Student: How does a nanobody grip a helical surface where greasy side chains sit among charged and polar ones?

Tutor: It has to cover the greasy parts without burying polar groups that have no partner. Here that surface belongs to arginine--tRNA ligase from Eubacteriales, possibly just one domain of it. All structures and outcomes we discuss come from computation, and real binding may differ.

Student: These are the sequences, numbered straight along each chain, with no antibody scheme.

Target: MKTPGKVKLFLLTEKEETDLIGMLAAFPEEIRTAALTYDPSRITRYAIDLASCFHKFYNAHRVNCEDHALRDARVVLCNCVRIVIQNALTVLSVTAPERM

Starting nanobody: QVQLQESGGGLVQAGGSLRLSCAASGTIGPLDFMGWYRQAPGKEREFVAAINIIGNTNYADSVKGRFTISRDNAKNTVYLQMNSLKPEDTAVYYCAVMKFNVDVLTFYDYWGQGTQVTVSS

Structure prediction before any mutation:
Amino acid sequence: MKTPGKVKLFLLTEKEETDLIGMLAAFPEEIRTAALTYDPSRITRYAIDLASCFHKFYNAHRVNCEDHALRDARVVLCNCVRIVIQNALTVLSVTAPERM
Amino acid sequence: QVQLQESGGGLVQAGGSLRLSCAASGTIGPLDFMGWYRQAPGKEREFVAAINIIGNTNYADSVKGRFTISRDNAKNTVYLQMNSLKPEDTAVYYCAVMKFNVDVLTFYDYWGQGTQVTVSS
Repeated sequence: MKTPGKVKLFLLTEKEETDLIGMLAAFPEEIRTAALTYDPSRITRYAIDLASCFHKFYNAHRVNCEDHALRDARVVLCNCVRIVIQNALTVLSVTAPERM
Repeated sequence: QVQLQESGGGLVQAGGSLRLSCAASGTIGPLDFMGWYRQAPGKEREFVAAINIIGNTNYADSVKGRFTISRDNAKNTVYLQMNSLKPEDTAVYYCAVMKFNVDVLTFYDYWGQGTQVTVSS
């Protein structure tokens, strides 16, 4: 993956891309709200919704496209989606103790 | 192992309607989707519609406004209501379970046997 500072993220203009960016930007506040309200189900719903937004992107576009600059921007976007979903799942595993 | 049983295909005139159904057995997680792909003769398979456990839907542009996907979670069954059918909707329709693998950021699809939908002009 190329260094994010050199990637032209402004190229991400498709609806499915901007929807993903919006969801990613909301993650820190969603974590904060879930913690303040003692409501880990907010994180569960967030992860499900982010995966749904990604599914829309996944079926509408190609990450590996011929436009080199757009491809690099899409790789960064996808890495961010993966990291955020993984972080959300990790938070859920810590806050959801095992029960019978 | 996921098993899929489609039904509801057939022959219909343009402008008509069909309702497809698909029952799945096996485990489908909250990040996964159930839905439909289709493949017309000589063409690649294309995505049609998908729905997850909480009701988020995704539609291909070519079917938006005409097709509606719904889900009965208790029966692990999805339905595709196809209205205003056009000859270009003619294809084999495959029920699919689209399992999300977060670590590689990919959906792995499990398909049924398919059901033929034929729209005559």

What comes of swapping the binder's methionine 98 to aspartate? In CDR3, it only grazes the target's His55.

Tutor: Predicted affinity rises. Asp98 hydrogen-bonds to His55, so a short polar side chain probably suits the imidazole ring better than a loosely placed methionine. This mutant becomes the parent, the best design so far, on which further swaps are made.

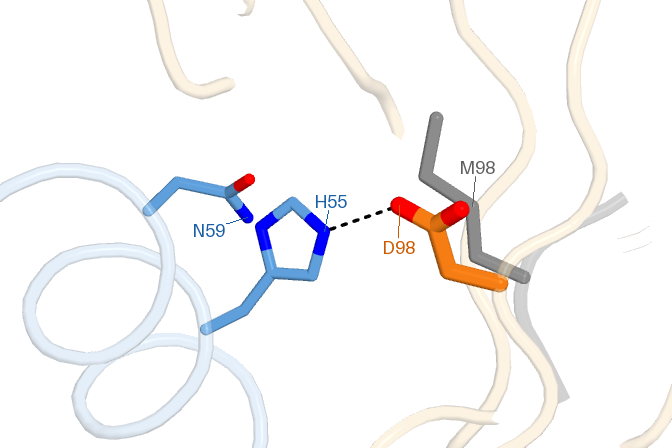
Methionine 98 to aspartate near the target's His55 and Asn59, with the old side chain gray, the new one orange and target residues blue. Here and below, any dashes link polar atoms that lie close in one sampled model; a bond that most other predictions lack is treated as absent in the text.

Student: In CDR2, Ile54 rests against the target's Ile48. What about isoleucine 54 to glutamate?

Tutor: That comes out far behind in the prediction. Glu54 still touches Ile48 and forms a salt bridge with the target's Arg45, but the binder's Asn56 loses the target's Ser52. An exposed ion pair may be poor compensation for putting charge beside a greasy residue.

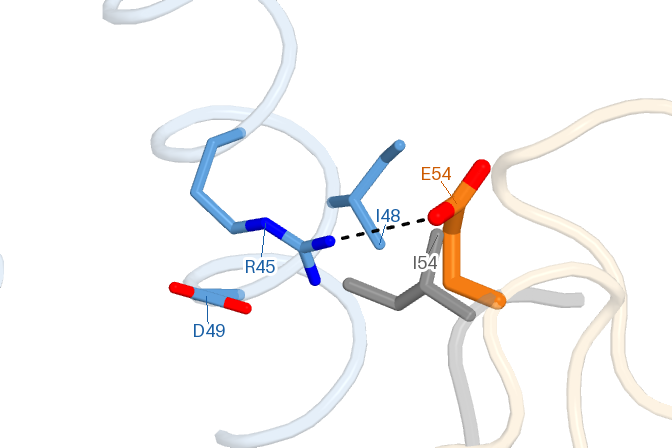
Isoleucine 54 to glutamate, with the target's Arg45, Ile48 and Asp49.

Student: Phe100 in CDR3 lies against the target's Ala51, Phe54 and Ile85. How does phenylalanine 100 to aspartate fare?

Tutor: Predicted affinity falls steeply, and the binder cannot be placed with confidence. Those target residues are nonpolar, so aspartate would likely give up its water and find no partner, while leaving the ring's space unfilled.

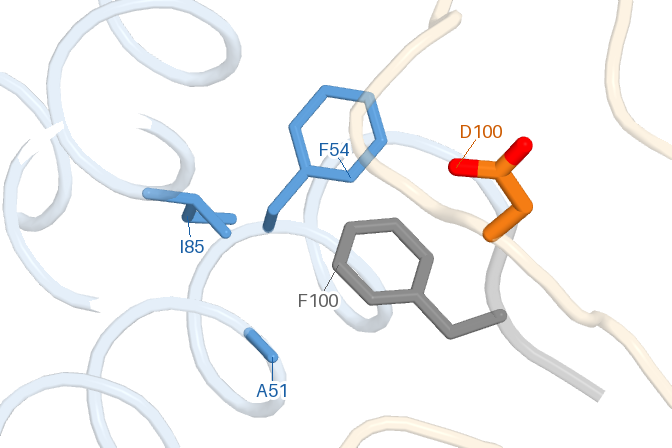
Phenylalanine 100 to aspartate, with the target's Ala51, Phe54 and Ile85.

Student: Suppose CDR2 takes threonine 57 to aspartate and asparagine 58 to arginine. Thr57 brushes the target's Lys56, while Asn58 leans on that lysine and hydrogen-bonds to His55.

Tutor: The predicted effect is strongly negative. Asp57 finds no lasting contact, and Arg58 stays against Lys56 without the bond to His55. The binder's framework Phe47 also leaves the target's His55 and Asn59, and its Asn56 leaves Ser52. The lost bond and neighboring positive charges could both matter, but the swaps cannot be judged separately.

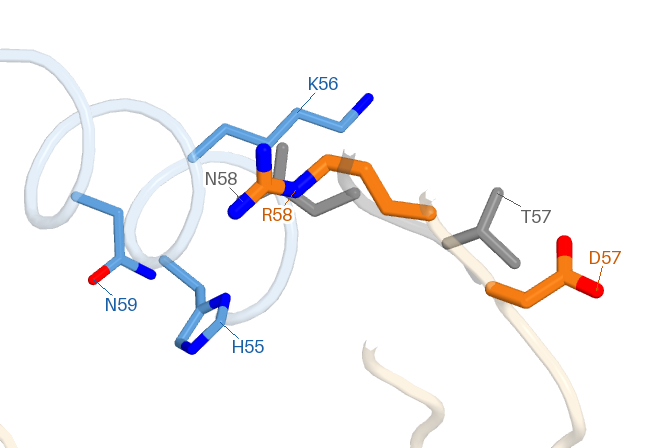
Threonine 57 to aspartate and asparagine 58 to arginine, with the target's His55, Lys56 and Asn59.

Student: And threonine 106 to serine with aspartate 109 to serine, in CDR3? Thr106 just reaches the target's Tyr58, and Asp109 has no steady partner on the target.

Tutor: This pair comes out ahead in the prediction. Ser106 settles against Tyr58, while Ser109 still makes no steady contact. Shedding a methyl group may let the loop sit closer, or removing the charge may help indirectly. Both swaps join Asp98 in the new parent.

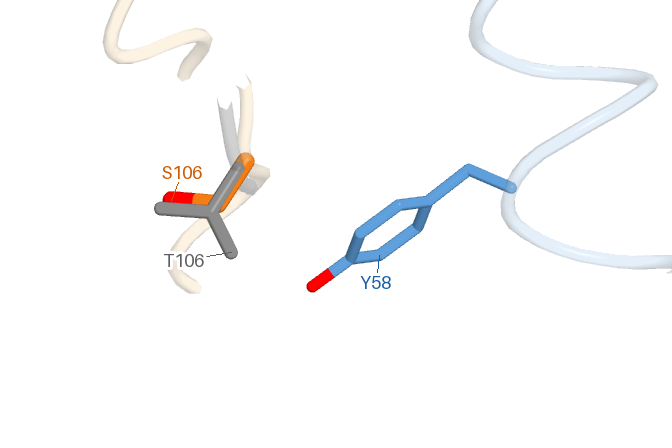
Threonine 106 to serine, with the target's Tyr58.

Student: Pro30 in CDR1 touches the target's Ile48. What does proline 30 to isoleucine do?

Tutor: Predicted affinity is about the same. Ile30 meets Ile48 too, suggesting that either nonpolar side chain serves. The parent keeps proline.

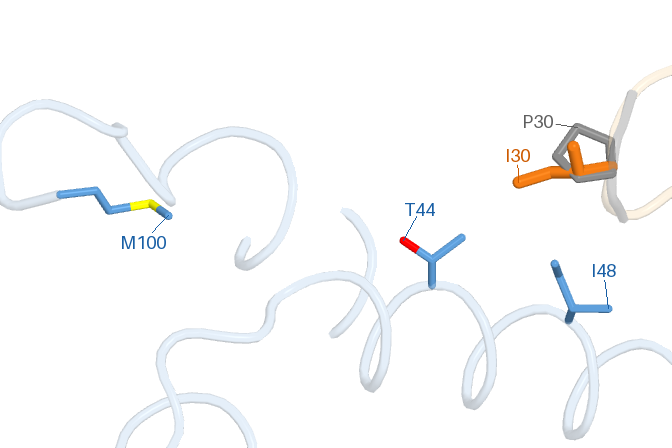
Proline 30 to isoleucine, with the target's Thr44, Ile48 and Met100.

Student: What of phenylalanine 107 to tryptophan? This CDR3 ring nestles among the target's Phe54, His55 and Tyr58, and its backbone hydrogen-bonds to Tyr58.

Tutor: Predicted affinity is lower. Trp107 keeps those neighbors and reaches the target's Ala51, but the backbone bond goes. The binder's Phe100 loses Ala51 and Phe54, and its Asp103 loses a hydrogen bond to the target's Gln86. The bigger ring seems to crowd its own loop.

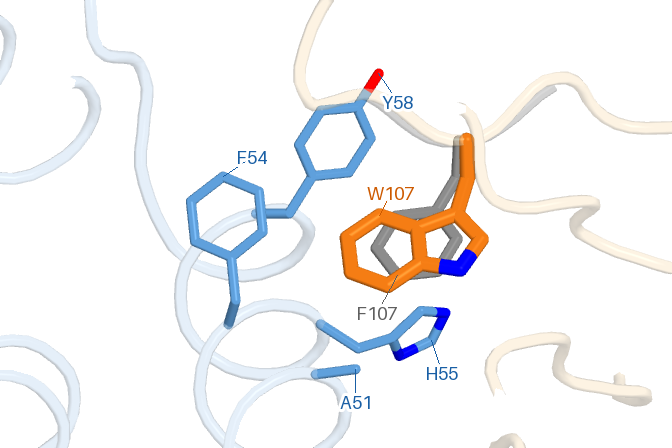
Phenylalanine 107 to tryptophan, with the target's Ala51, Phe54, His55 and Tyr58.

Student: Take phenylalanine 100 to asparagine with serine 106 to asparagine. In the parent, Phe100 covers the target's Ala51, Phe54 and Ile85, and Ser106 meets its Tyr58.

Tutor: The mutant lands far behind in the prediction. Asn106 holds on to Tyr58, but Asn100 only skims Ala51 and Ile85, and the binder's Val102 and Asp103 both lose Gln86. Uncovering the nonpolar patch is a plausible cause, though the swap at 106 may contribute.

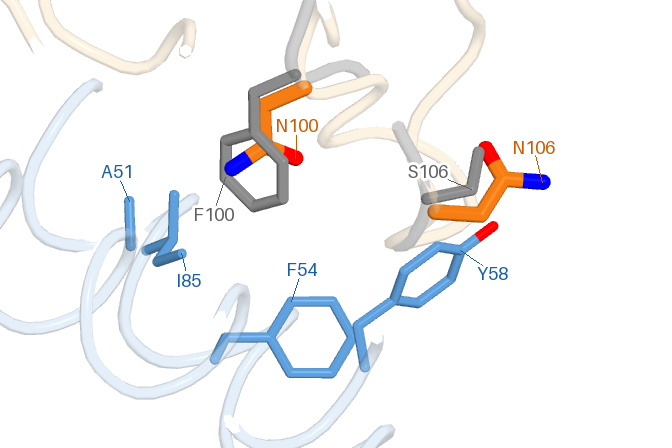
Phenylalanine 100 to asparagine and serine 106 to asparagine, with the target's Ala51, Phe54, Tyr58 and Ile85.

Student: How about phenylalanine 33 to glycine with isoleucine 54 to leucine? Phe33 in CDR1 sits on the target's Ser52 and His55, and Ile54 on its Ile48.

Tutor: There is a large fall in predicted affinity. Leu54 touches the target's Arg45 and Ile48, but Gly33 has no steady contact, and the binder's Asn58 loses its bond to His55. Removing the ring probably leaves a gap beside the histidine, although leucine's share is unknown.

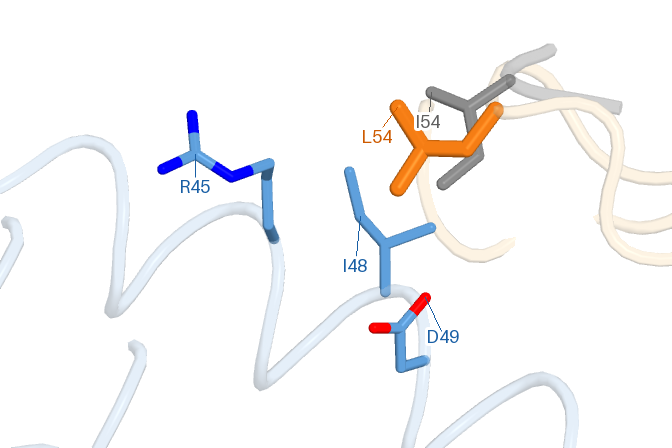
Isoleucine 54 to leucine, with the target's Arg45, Ile48 and Asp49.

Student: In the parent, Leu31 of CDR1 touches the target's Ala47, Ile48, Ala51 and Leu89, and Phe107 its Phe54, His55 and Tyr58. What follows from leucine 31 to valine with phenylalanine 107 to glutamine?

Tutor: Predicted affinity is much lower, and no reliable binding arrangement emerges. Valine shortens one nonpolar contact and glutamine replaces an aromatic one, so either could be responsible.

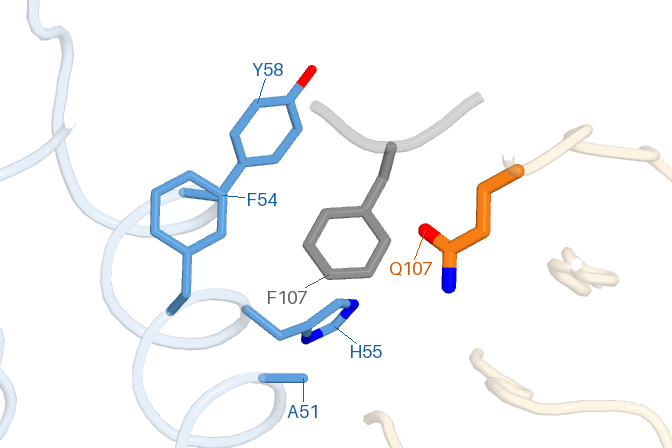
Phenylalanine 107 to glutamine, laid onto the parent's pose, with the target's Ala51, Phe54, His55 and Tyr58.

Student: Consider asparagine 58 to arginine with leucine 105 to tyrosine. Asn58 bonds to the target's His55 and touches Lys56, while Leu105 in CDR3 tucks against its Phe54, Cys78, Val81 and Arg82.

Tutor: The predicted effect is heavily negative, leaving the binder's position uncertain. Tyrosine may be too long and polar for leucine's niche. However, Arg58 also appeared in an earlier mutant that fell far behind, so tyrosine cannot be singled out.

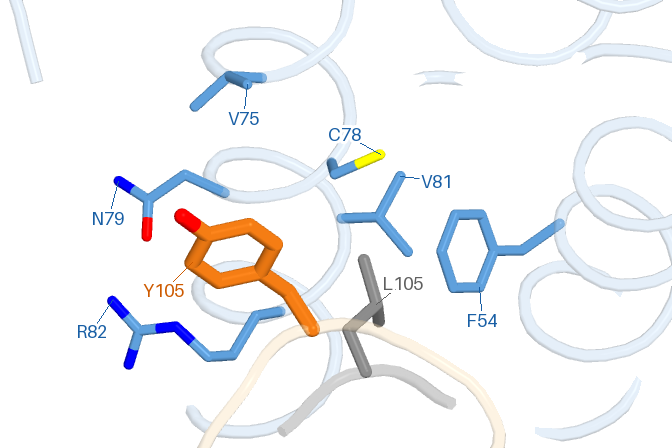
Leucine 105 to tyrosine, with target residues including Phe54, Cys78, Val81 and Arg82.

Student: What happens with serine 106 to threonine and phenylalanine 107 to leucine? Both old residues touch the target's Tyr58, and Phe107 also meets its Phe54 and His55.

Tutor: Predicted affinity falls sharply. Thr106 only grazes Tyr58. Leu107 keeps His55 and Tyr58 but loses Phe54 and the backbone bond, and the binder's Asp103 no longer bonds to Gln86. Leucine may fill this aromatic corner less well, though the swap at 106 also undoes part of an earlier favorable pair.

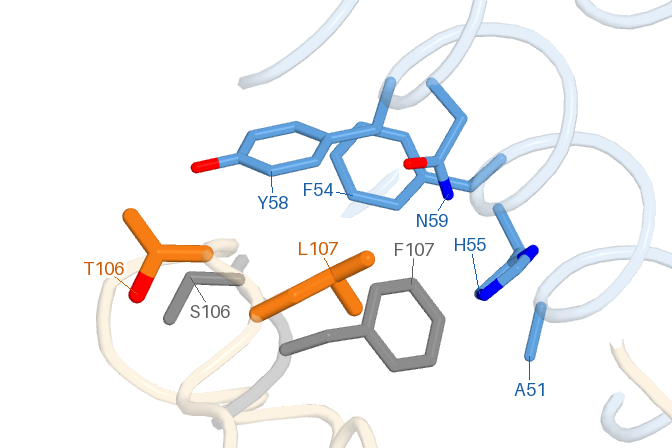
Serine 106 to threonine and phenylalanine 107 to leucine, with target residues including Phe54, His55 and Tyr58.

Student: And leucine 31 to valine alone, where leucine spans the target's Ala47, Ile48, Ala51 and Leu89?

Tutor: It comes out far behind in the prediction, with no trustworthy placement. Valine is also greasy, but shorter and branched nearer the backbone, so reach and shape seem to matter. This swap could account for the earlier result with Gln107, leaving glutamine's own effect unknown.

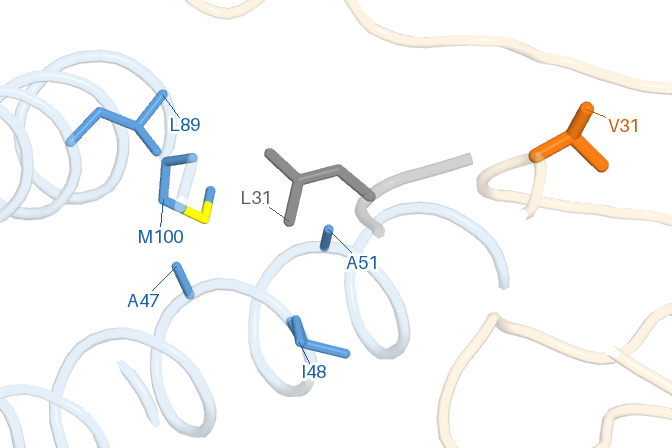
Leucine 31 to valine, laid onto the parent's pose, with target residues including Ala47, Ile48, Ala51 and Leu89.

Student: What about phenylalanine 33 to tyrosine with phenylalanine 100 to histidine? The first ring contacts the target's Ser52 and His55, the second its Ala51, Phe54 and Ile85.

Tutor: Predicted affinity is far lower, and the complex has no dependable geometry. Both replacements are aromatic, but each adds polar atoms that may go unpartnered. Which matters more is unresolved.

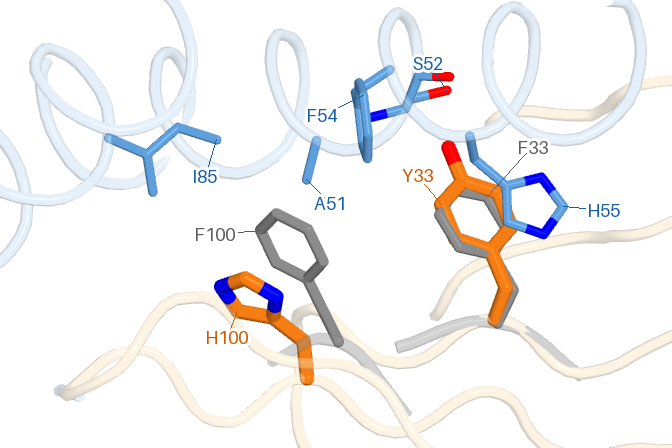
Phenylalanine 33 to tyrosine and phenylalanine 100 to histidine, laid onto the parent's pose, with the target's Ala51, Ser52, Phe54, His55 and Ile85.

Student: Asn52 in CDR2 lightly touches the target's Ile48 and Ser52, and Phe100 covers that same nonpolar patch. How does asparagine 52 to alanine with phenylalanine 100 to serine do?

Tutor: The predicted effect is large and negative. Ala52 only brushes Ile48, and Ser100 has no stable contact. The binder's Asn56 gains a hydrogen bond to the target's Asp49, but its Asp103 loses Gln86 and its Ser106 loses Tyr58. This fits a need for a nonpolar ring at 100, though alanine's part is not isolated.

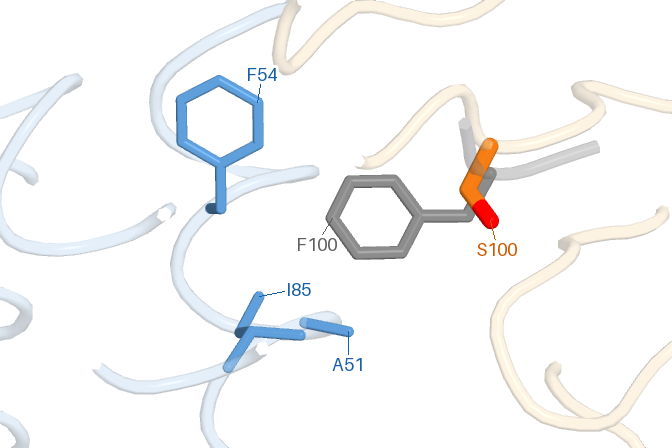
Phenylalanine 100 to serine, with the target's Ala51, Phe54 and Ile85.

Student: Asp103 in CDR3 hydrogen-bonds to the target's Gln86. What does aspartate 103 to proline give?

Tutor: Predicted affinity is essentially unchanged, so the parent stays. Pro103 only skims the target's Arg82 and Gln86, and the binder's Val102 loses Ile85 and Gln86. The contacts don't explain this tolerance, but the bond seems dispensable.

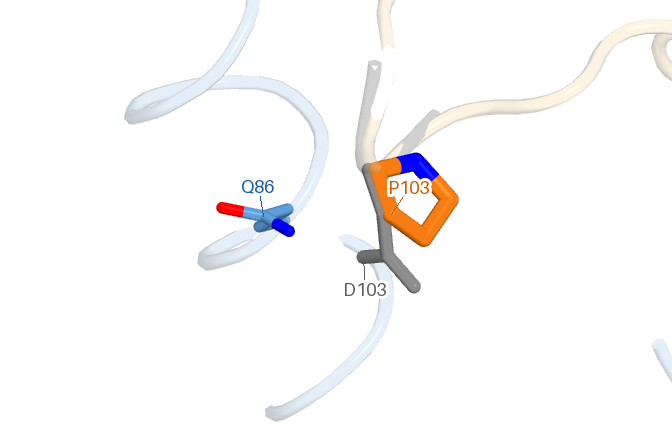
Aspartate 103 to proline, with the target's Gln86.

Student: Which design is best overall?

Tutor: The parent carrying methionine 98 to aspartate, threonine 106 to serine and aspartate 109 to serine. Its predicted affinity is far higher than the starting design's, and its interface is modelled with confidence.

Final nanobody: QVQLQESGGGLVQAGGSLRLSCAASGTIGPLDFMGWYRQAPGKEREFVAAINIIGNTNYADSVKGRFTISRDNAKNTVYLQMNSLKPEDTAVYYCAVDKFNVDVLSFYSYWGQGTQVTVSS

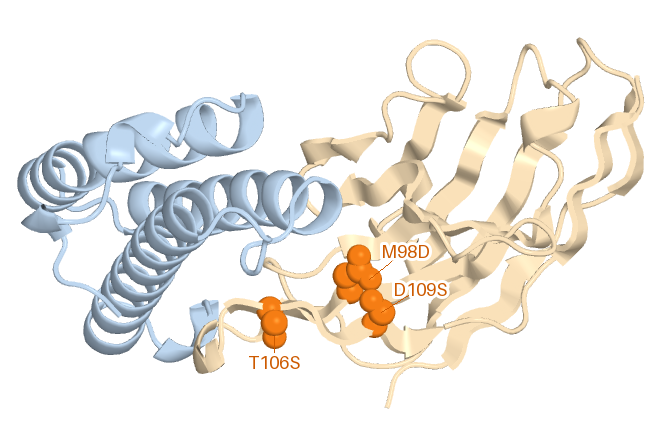
The whole final complex, with the target pale blue, the binder pale orange and side chains that differ from the start as orange spheres.

Student: So what does this target want from a binder?

Tutor: The predictions favor closely fitted nonpolar side chains: Leu31 against the target's Ile48, Ala51 and Leu89, Phe100 over its Ala51, Phe54 and Ile85, and Phe107 beside its Phe54, His55 and Tyr58. Around the target's His55, they favor a short hydrogen-bonding partner, Asp98. Keeping the binder's Phe33, Asn58 and Leu105 also looks prudent, and Ser106 with Ser109 is favored, though all that evidence comes from paired swaps. Positions 30 and 103 allow some freedom.

The predictions argue against shortening the binder's Leu31, enlarging Phe107, making position 100 small or polar, or putting glutamate at 54, even for a salt bridge.